# Editing an antibody Fv against a NifU N-terminal domain

The surface this antibody covers combines a helical face rich in glutamates, a short strand, and an adjoining loop built largely from small residues. It belongs to a bacterial NIF system FeS cluster assembly NifU N-terminal domain-containing protein.

Target sequence: MHEAIRTYYQKLLKTGFEYTGEIKNASIFLKTFGAVSPVCGSPDDFLFLYIQVDNNRISDIKYQCITDPTTNVAIEVLCSLVKGKTLEEASLLKADAFNQFLGCEDELMQEKAEFLLEFLKEEVLRYKTQTK

Starting Fv: VH: DVQLQESGPSLVKPSQTLSLTCSVTGDSKSSSYSSWIRKFPGNRLEYMGFVSRYGYTNYNPSLKSRISITRDTSKNQYYLDLNSVTTEDTATYYCANIRVGYWGQGTLVTVSA VL: DIVLTQSPATLSVTPGNSVSLSCRASQSVDHYLHWYQQKSHESPRLLIKYASLRHSGIPSRFSGSGSGTDFTLSINSVETEDFGMYFCQQSDRAPLTFGGGTKLEIK

A model of the two together, with the target as the first chain:
């Protein structure tokens, strides 16, 4: 794990994970677990991501997970990058935004970012087809 | 473009180990993982399991004591070993990245004395 | 394990007509239900993911709907190239499971 990622994780342990929680009746709900997703480290790991959409914007985002520290950092960075964005802006995010946020380049973090962003993009597209 | 290709024997005797290789080409990101799926005579599909890029595995409980899925990252290859086969393991075996929808062509393995 | 039951087992149709294929899950899979086509001597082809999202390159005559336990794949104006097997598959929980398939054949 790159030192910048470790430093950010240690900050989260001290200050709290800002986006942990759930949203009742969330506009978008994303679910994955290690048996079906390489983003999760072990088979029993999981991620639940809850997104509230108001006026085509992500007004709130929360998650619950059991994952390794690198994945937990990736999820927190994702939440920080997309909160307040329009659905279109969130769908256009690239994995290098995670590098810019963390101030480092890490191949493992990039892979997790690519997976999370793809997952988000797919769920946003599904949401749009249902709310026309 | 990503291509997956299964290789290995087409005939295996009962009680032996079935061993297959999945070769992945055309994917420069190397973020792919390999799932193994088999199709029995009669069109029944069974998900066997996967291995992540980092070596984490998840196996169908129906196969848990007999199955091993491994990876050689330097060769971009994935391997399936299925121990103690019987004629009921006769099937077409596919490697796949099931999330993105890339499947190999499949290879028929017959288990016969 | 989640059992996916597809009906009918065989569906005979004249090209140009529209059809609907059913997939019923033994318990809720939310929207984590996907549809595949498999023609003779070919590998499975992903058509629809997450119940209703058409995969890249899939013609607009294919559409999916449903959530929870009841799912439908619809094919408007069936073409001769559409004949073959259709499978649903769930990814809500391990192990991943497939339906028994529906064979679409020419009437």
């Amino acid at each position: 794990m790159h030192e910048a990622i470790r430093t950010y994780y240690q900050k989260l342990l001290k200050t709290g994970f800002e986006y942990t929680g759930e949203i009742k009746n969330a506009s978008i709900f994303l679910k994955t677990f290690g048996a079906v997703s390489p983003v999760c480290g072990s088979p029993d790991d999981f991620l639940f991501l809850y997104i509230q959409v108001d006026n085509n914007r992500i007004s709130d985002i929360k998650y619950q997970c059991i994952t390794d520290p690198t994945t937990n950092v990736a999820i927190e960075v994702l939440c920080s990058l997309v909160k307040g964005k329009t659905l279109e802006e969130a769908s256009l995010l690239k994995a290098d935004a995670f590098n810019q946020f963390l101030g480092c380049e890490d191949e493992l973090m990039q892979e997790k970012a690519e997976f999370l962003l793809e997952f988000l993009k797919e769920e946003v597209l599904r949401y749009k087809t249902q709310t026309k | 473009d990503v291509q997956l290709q299964e290789s290995g024997p087409s005939l295996v005797k009962p009680s032996q180990t079935l061993s297959l290789t999945c070769s992945v080409t055309g994917d420069s990101k190397s973020s792919s993982y390999s799932s193994w799926i088999r199709k029995f005579p009669g069109n029944r599909l069974e998900y066997m399991g996967f291995v992540s890029r980092y070596g984490y595995t998840n196996y169908n409980p129906s196969l848990k004591s007999r199955i091993s899925i491994t990876r050689d990252t330097s060769k971009n290859q994935y391997y399936l070993d299925l121990n103690s086969v019987t004629t009921e393991d006769t099937a077409t075996y596919y490697c796949a990245n099931i999330r993105v929808g890339y499947w190999g062509q499949g290879t028929l393995v017959t288990v016969s004395a | 394990d989640i059992v996916l039951t597809q009906s009918p087992a065989t569906l005979s149709v004249t090209p140009g007509n529209s059809v609907s294929l059913s997939c019923r899950a033994s318990q809720s899979v939310d929207h984590y239900l996907h549809w595949y086509q498999q023609k003779s001597h070919e590998s499975p082809r992903l058509l629809i993911k997450y119940a209703s999202l058409r995969h890249s390159g899939i013609p607009s005559r294919f559409s999916g709907s449903g959530s929870g336990t009841d799912f439908t794949l619809s094919i408007n104006s069936v073409e001769t190239e559409d004949f073959g097997m259709y499978f649903c598959q769930q990814s809500d929980r391990a192990p991943l499971t497939f339906g028994g398939g529906t064979k679409l054949e020419i009437k």

All structures and binding effects here are computed rather than measured, and they could be mistaken. Residues are numbered sequentially along each chain, not by an antibody numbering scheme. Each mutant is built on and compared with the reference, the best design up to that point.

## Light-chain H31K/A94L

Light-chain His31, in CDR-L1, lies against target Glu123 and Arg126 and hydrogen-bonds to both. Light-chain Ala94, in CDR-L3, rests on target Ala35. Consider H31K/A94L, which is predicted to worsen binding greatly. The mutant cannot be placed reliably on the target, so its contacts are unknown, and neither edit can be blamed individually.

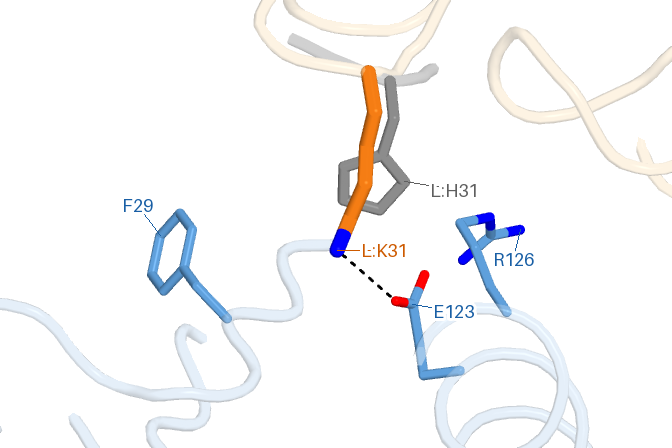
Light-chain H31K near target Phe29, Glu123 and Arg126, with the old side chain gray, the new one orange and the target blue. Only one of the repeated predictions is pictured each time, with dashes for its possible hydrogen bonds; the text follows the consensus of the predictions, so the two can differ.

## Heavy-chain Y33R

Heavy-chain Tyr33, in CDR-H1, contacts target Pro38. With Y33R, predicted affinity goes down. Again no trustworthy complex emerges, though a charged side chain is plausibly a poor partner for the nonpolar proline ring. The starting design remains the reference.

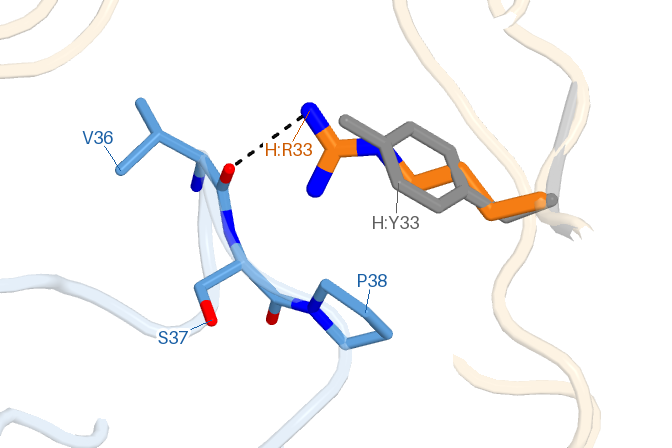
Heavy-chain Y33R beside target Val36, Ser37 and Pro38.

## Light-chain H31N

This edit puts a small, neutral amide in place of the histidine that bridges target Glu123 and Arg126. The H31N variant is expected to lose a great deal of affinity. Its position on the target is uncertain, but the result hints that hydrogen-bonding groups alone cannot replace the ring.

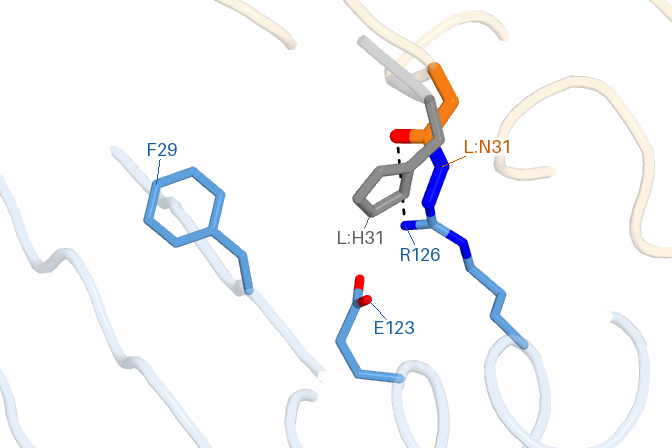
Light-chain H31N near target Phe29, Glu123 and Arg126.

## Heavy-chain Y54R/N58A

In CDR-H2, heavy-chain Tyr54 leans on target Leu108, while heavy-chain Asn58 meets target Ala35 and Pro43. Honestly, the Y54R/N58A mutant looks like a large improvement in predicted binding, and it becomes the reference.

Heavy-chain Arg54 lies along target Glu107 and Glu111 and forms a salt bridge with Glu107. Heavy-chain Ala58 keeps both of the asparagine's partners. Nearby, heavy-chain Phe50 gains contact with target Val36, and heavy-chain Tyr56 reaches target Gly34 and hydrogen-bonds to the backbone of target Ser42. Charge matching and a closer fit to the loop may both contribute, but their shares cannot be separated.

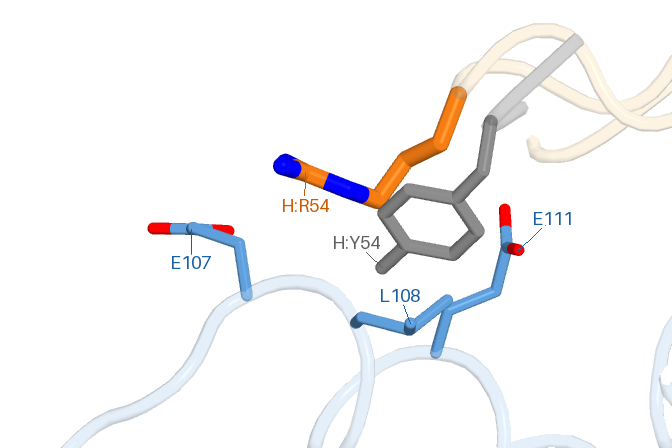
Heavy-chain Y54R with target Glu107, Leu108 and Glu111, the old binder overlaid on the new pose.

## Light-chain A94E

In the new reference, light-chain Ala94 only grazes target Ala35. Consider A94E, which is predicted to weaken binding sharply. The glutamate presses on target Ala35, but light-chain Asp30 loses its salt bridge to target Lys31, and light-chain Tyr32 its hydrogen bond to target Glu123. A longer, charged side chain here may nudge the light chain out of position.

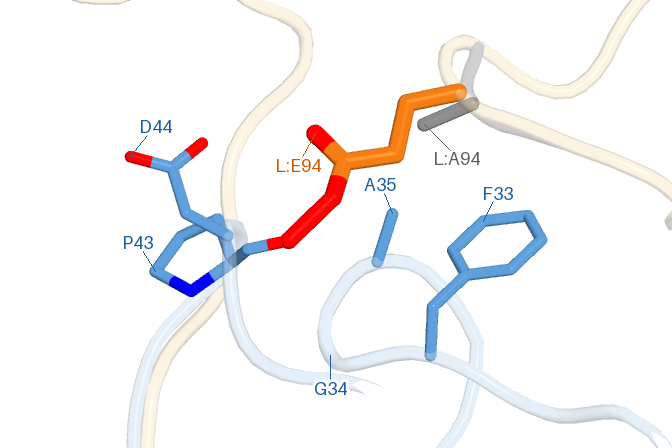
Light-chain A94E among target Phe33, Gly34, Ala35, Pro43 and Asp44.

## Heavy-chain S32N

Heavy-chain Ser32, in CDR-H1, makes only glancing contact with target Glu111. For S32N, predicted affinity goes up, and the edit is carried forward. The asparagine settles against target Phe115, so its extra length probably lets it cover aromatic surface that serine cannot reach.

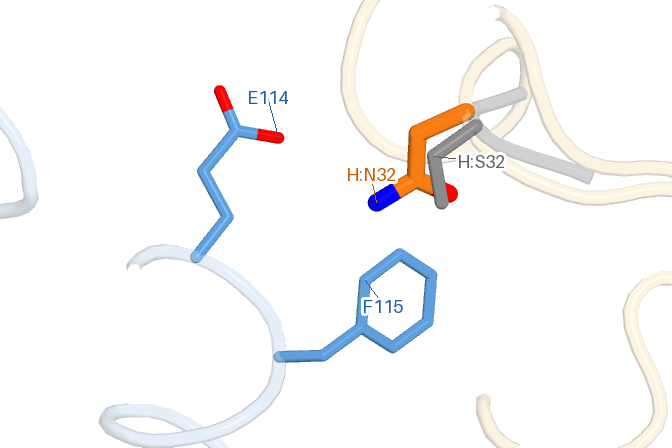
Heavy-chain S32N beside target Glu114 and Phe115.

## Light-chain H31R

Light-chain His31 now hydrogen-bonds to target Glu123 and lies against both it and target Arg126. The H31R variant is expected to lose affinity, so the histidine stays.

The arginine forms a salt bridge with target Glu123 and a hydrogen bond to the backbone of target Phe29, but brings its positive charge close to target Arg126. The links from light-chain Asp30 to target Lys31 and from light-chain Tyr32 to target Glu123 disappear. Taken with the lysine and asparagine mutants, this suggests that a compact, largely neutral ring best fits between the two opposite charges.

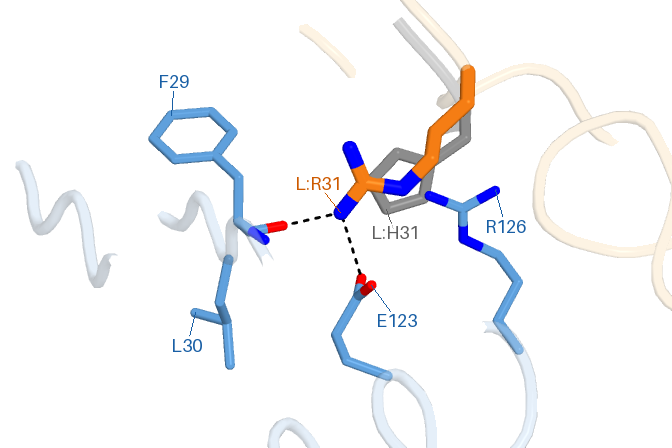
Light-chain H31R with target Phe29, Leu30, Glu123 and Arg126.

## Light-chain A94G

This edit removes the methyl group with which light-chain Ala94 brushes target Ala35. Honestly, the A94G mutant looks like an improvement in modelled binding, and it takes over as the reference. Glycine only skims target Ala35 and Val36, so the contacts do not explain the gain. Less bulk or a more flexible backbone may help CDR-L3 sit against the target loop.

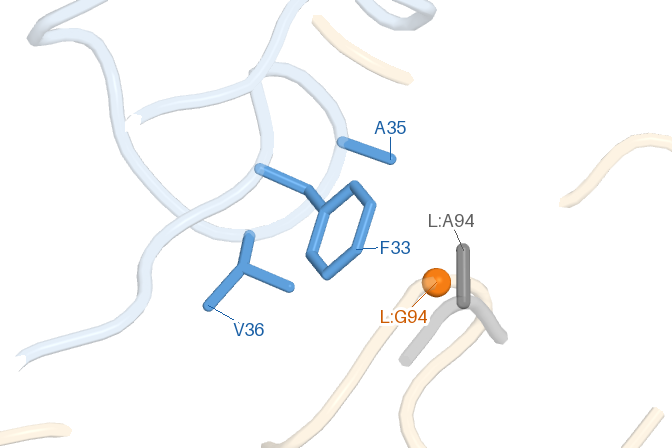
Light-chain A94G near target Phe33, Ala35 and Val36.

## Light-chain K49Y

Light-chain Lys49, a framework residue, forms a salt bridge with target Glu122. Consider K49Y, which is predicted to leave binding about where it is. The tyrosine gives up the bridge and scarcely reaches target Leu125. Meanwhile, light-chain Tyr50 gains contact with target Glu123, and light-chain Leu53 with target Arg126 and Thr129. The added packing may offset the lost charge pair, and the reference keeps its lysine.

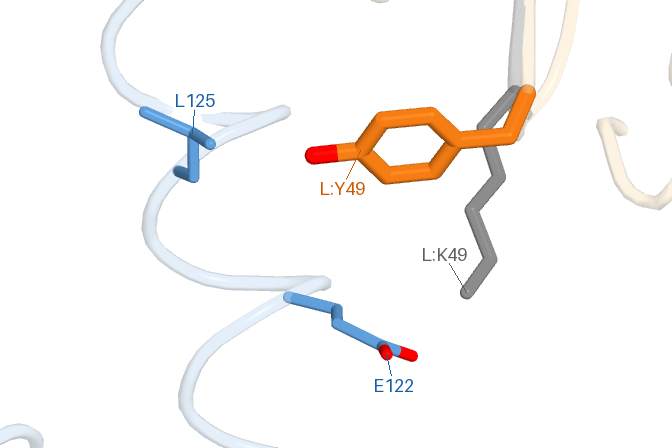
Light-chain K49Y near target Glu122 and Leu125.

## Heavy-chain A58L

Heavy-chain Ala58 sits against target Ala35 and Pro43. With A58L, predicted affinity drops steeply.

Leucine touches more of the loop, adding target Gly34 and Val36, and heavy-chain Arg54 gains a salt bridge to target Glu111 while nearing the like-charged target Lys112. However, heavy-chain Phe50 loses target Val36, heavy-chain Asn32 loses target Phe115, and the backbone hydrogen bond from heavy-chain Arg53 to target Glu111 breaks. The bulkier residue seems to act as a wedge, making contacts at its neighbors' expense.

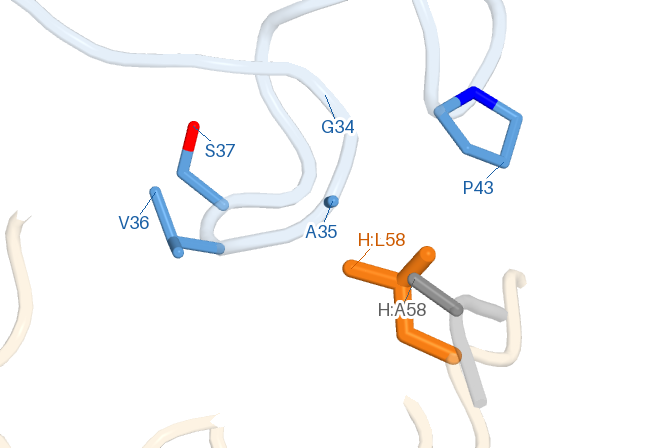
Heavy-chain A58L against target Gly34, Ala35, Val36, Ser37 and Pro43.

## Heavy-chain F50S

Heavy-chain Phe50, in CDR-H2, spans target Val36, Ser37 and Pro38. The F50S variant is expected to lose much of its affinity. Serine retains only target Pro38. Neighbors pick up some loop contacts, but heavy-chain Tyr33 leaves target Phe115, heavy-chain Ser52 loses its hydrogen bond to target Glu111, and heavy-chain Arg54 no longer lies against target Glu107. The ring probably both covers the loop and keeps the heavy chain aligned with the helix.

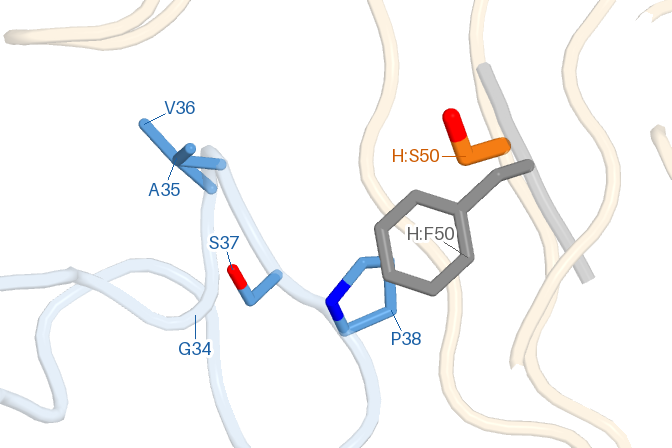
Heavy-chain F50S beside the target loop from Gly34 to Pro38.

## Light-chain G94N

Light-chain Gly94 lies just within reach of target Ala35 and Val36. Honestly, the G94N mutant looks like a step backward in predicted binding. Asparagine makes firmer contact with target Ala35, yet heavy-chain Arg53 loses its backbone hydrogen bond to target Glu111, and heavy-chain Tyr56 loses target Gly41. Every residue larger than alanine tried here appears in a poorer mutant, which points to a shortage of room.

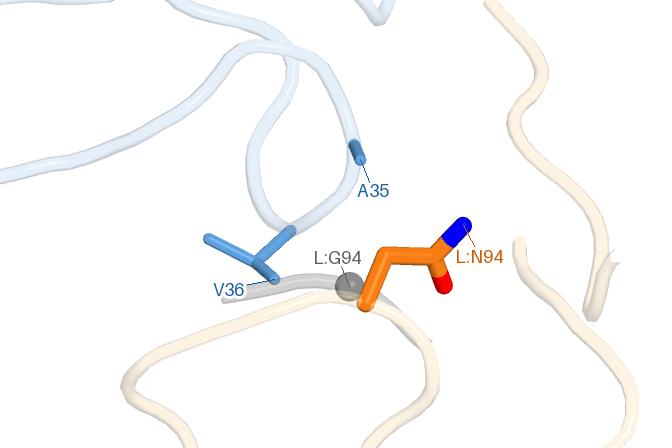
Light-chain G94N next to target Ala35 and Val36.

## Heavy-chain F50V

Here a small, branched hydrophobic residue replaces the ring that covers target Val36, Ser37 and Pro38. Consider F50V, which is predicted to worsen binding severely. Like serine, valine holds only target Pro38. Light-chain Tyr32 and Tyr50 gain contact with target Phe119, but heavy-chain Asn32 and Tyr33 both leave target Phe115, and the hydrogen bond from heavy-chain Ser52 to target Glu111 is lost. Hydrophobicity without the ring's breadth appears insufficient.

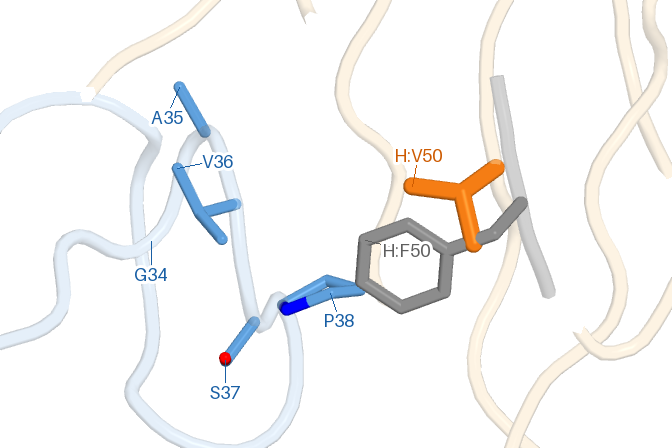
Heavy-chain F50V beside the target loop from Gly34 to Pro38.

## Heavy-chain Y33F/F50Y

These edits remove a hydroxyl from heavy-chain Tyr33, which rests on target Phe115, and add one to heavy-chain Phe50, which covers target Val36 through Pro38. For Y33F/F50Y, predicted affinity falls.

Heavy-chain Phe33 touches target Pro38 as well as Phe115. Heavy-chain Tyr50 hydrogen-bonds to the backbone of target Gly34 and Ser37 but gives up target Val36, and heavy-chain Tyr56 loses target Gly34. The new polar bonds may not repay the lost packing, although neither edit is tested alone.

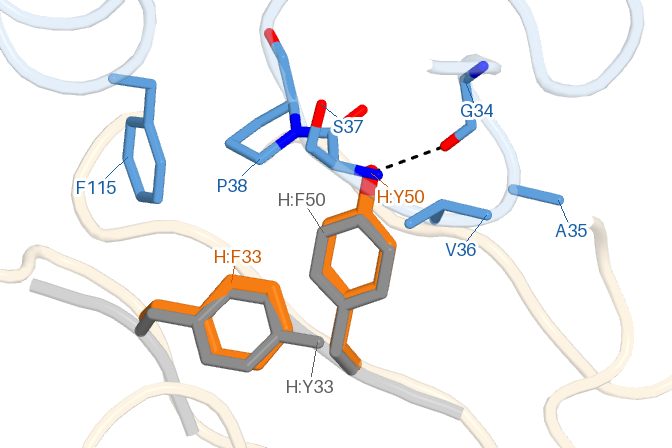
Heavy-chain Y33F/F50Y with the target loop from Gly34 to Pro38 and target Phe115.

## Heavy-chain Y33L

This edit swaps the heavy-chain tyrosine lying on target Phe115 for an aliphatic residue. The Y33L variant is expected to keep roughly the affinity of the reference, and it is not adopted. Leucine contacts target Pro38 and Phe115, while heavy-chain Ser31 replaces heavy-chain Asn32 against that phenylalanine. Set beside the arginine mutant, this suggests that the position needs nonpolar bulk but not necessarily a ring.

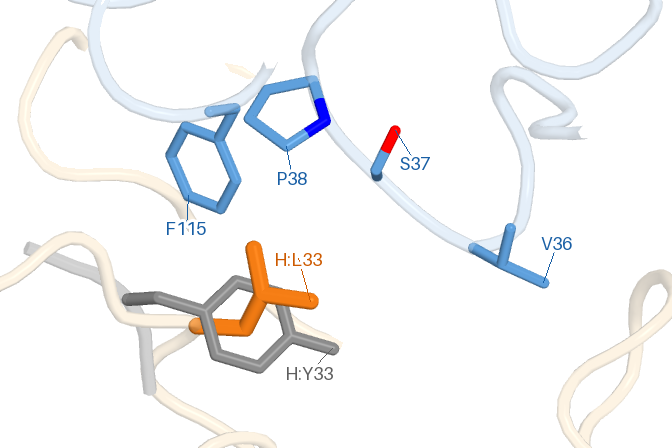
Heavy-chain Y33L with target Val36, Ser37, Pro38 and Phe115.

## Heavy-chain T57I

Heavy-chain Thr57, in CDR-H2, has only marginal contact with target Pro43. Honestly, the T57I mutant looks like a wash in predicted binding, and the reference stands. Isoleucine stays just as peripheral, which probably explains the indifference. A distant hydrogen bond appears between light-chain His31 and target Arg126, with no evident benefit.

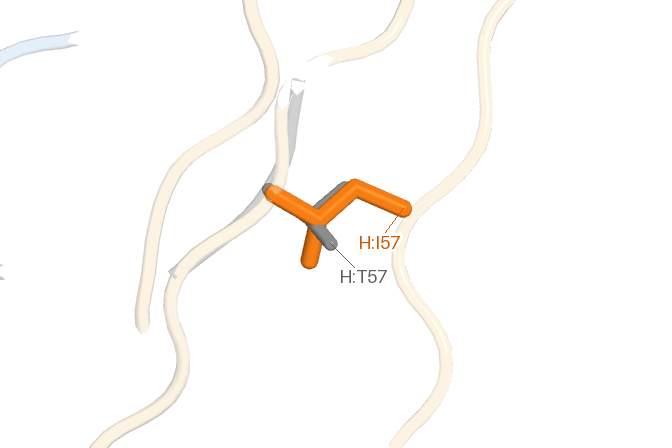
Heavy-chain T57I, with no target residue close enough to be drawn.

## The resulting design and what this target wants

The best design carries heavy-chain S32N/Y54R/N58A and light-chain A94G. It is predicted to bind far better than the starting Fv, and its interface is modelled with confidence.

Final Fv: VH: DVQLQESGPSLVKPSQTLSLTCSVTGDSKSSNYSSWIRKFPGNRLEYMGFVSRRGYTAYNPSLKSRISITRDTSKNQYYLDLNSVTTEDTATYYCANIRVGYWGQGTLVTVSA VL: DIVLTQSPATLSVTPGNSVSLSCRASQSVDHYLHWYQQKSHESPRLLIKYASLRHSGIPSRFSGSGSGTDFTLSINSVETEDFGMYFCQQSDRGPLTFGGGTKLEIK

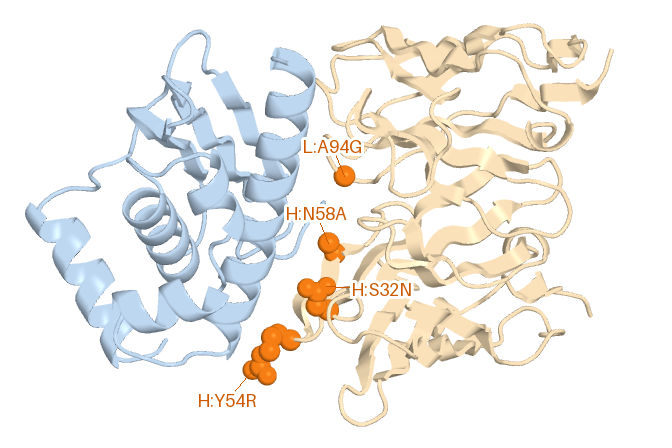
The whole final complex, with the target pale blue, the binder pale orange and the side chains that differ from the start as orange spheres.

Against the target loop, the predictions favor one broad ring flanked by small residues: heavy-chain Phe50 across target Val36 through Pro38, with heavy-chain Ala58 and light-chain Gly94 leaving room around target Ala35. Heavy-chain Tyr56 adds packing and hydrogen bonds to the loop's backbone.

Along the helices, they favor positive charges facing the target's glutamates: heavy-chain Arg54 at Glu107, heavy-chain Arg53 at Glu114 and heavy-chain Arg99 at Glu122. Of these, only Arg54 comes from an edit, and a paired one. Target Phe115 is best covered by asparagine at heavy-chain position 32 and tyrosine or leucine at 33. Light-chain position 31 favors histidine against target Glu123 and Arg126, while light-chain Asp30 and Asp92 pair with target Lys31. Light-chain position 49 and heavy-chain position 57 tolerate the substitutions tried.

The predictions argue against shrinking heavy-chain Phe50, adding bulk at heavy-chain 58 or light-chain 94, and placing arginine at heavy-chain 33 or light-chain 31. On this surface, they favor a new contact mainly when the surrounding ones survive it.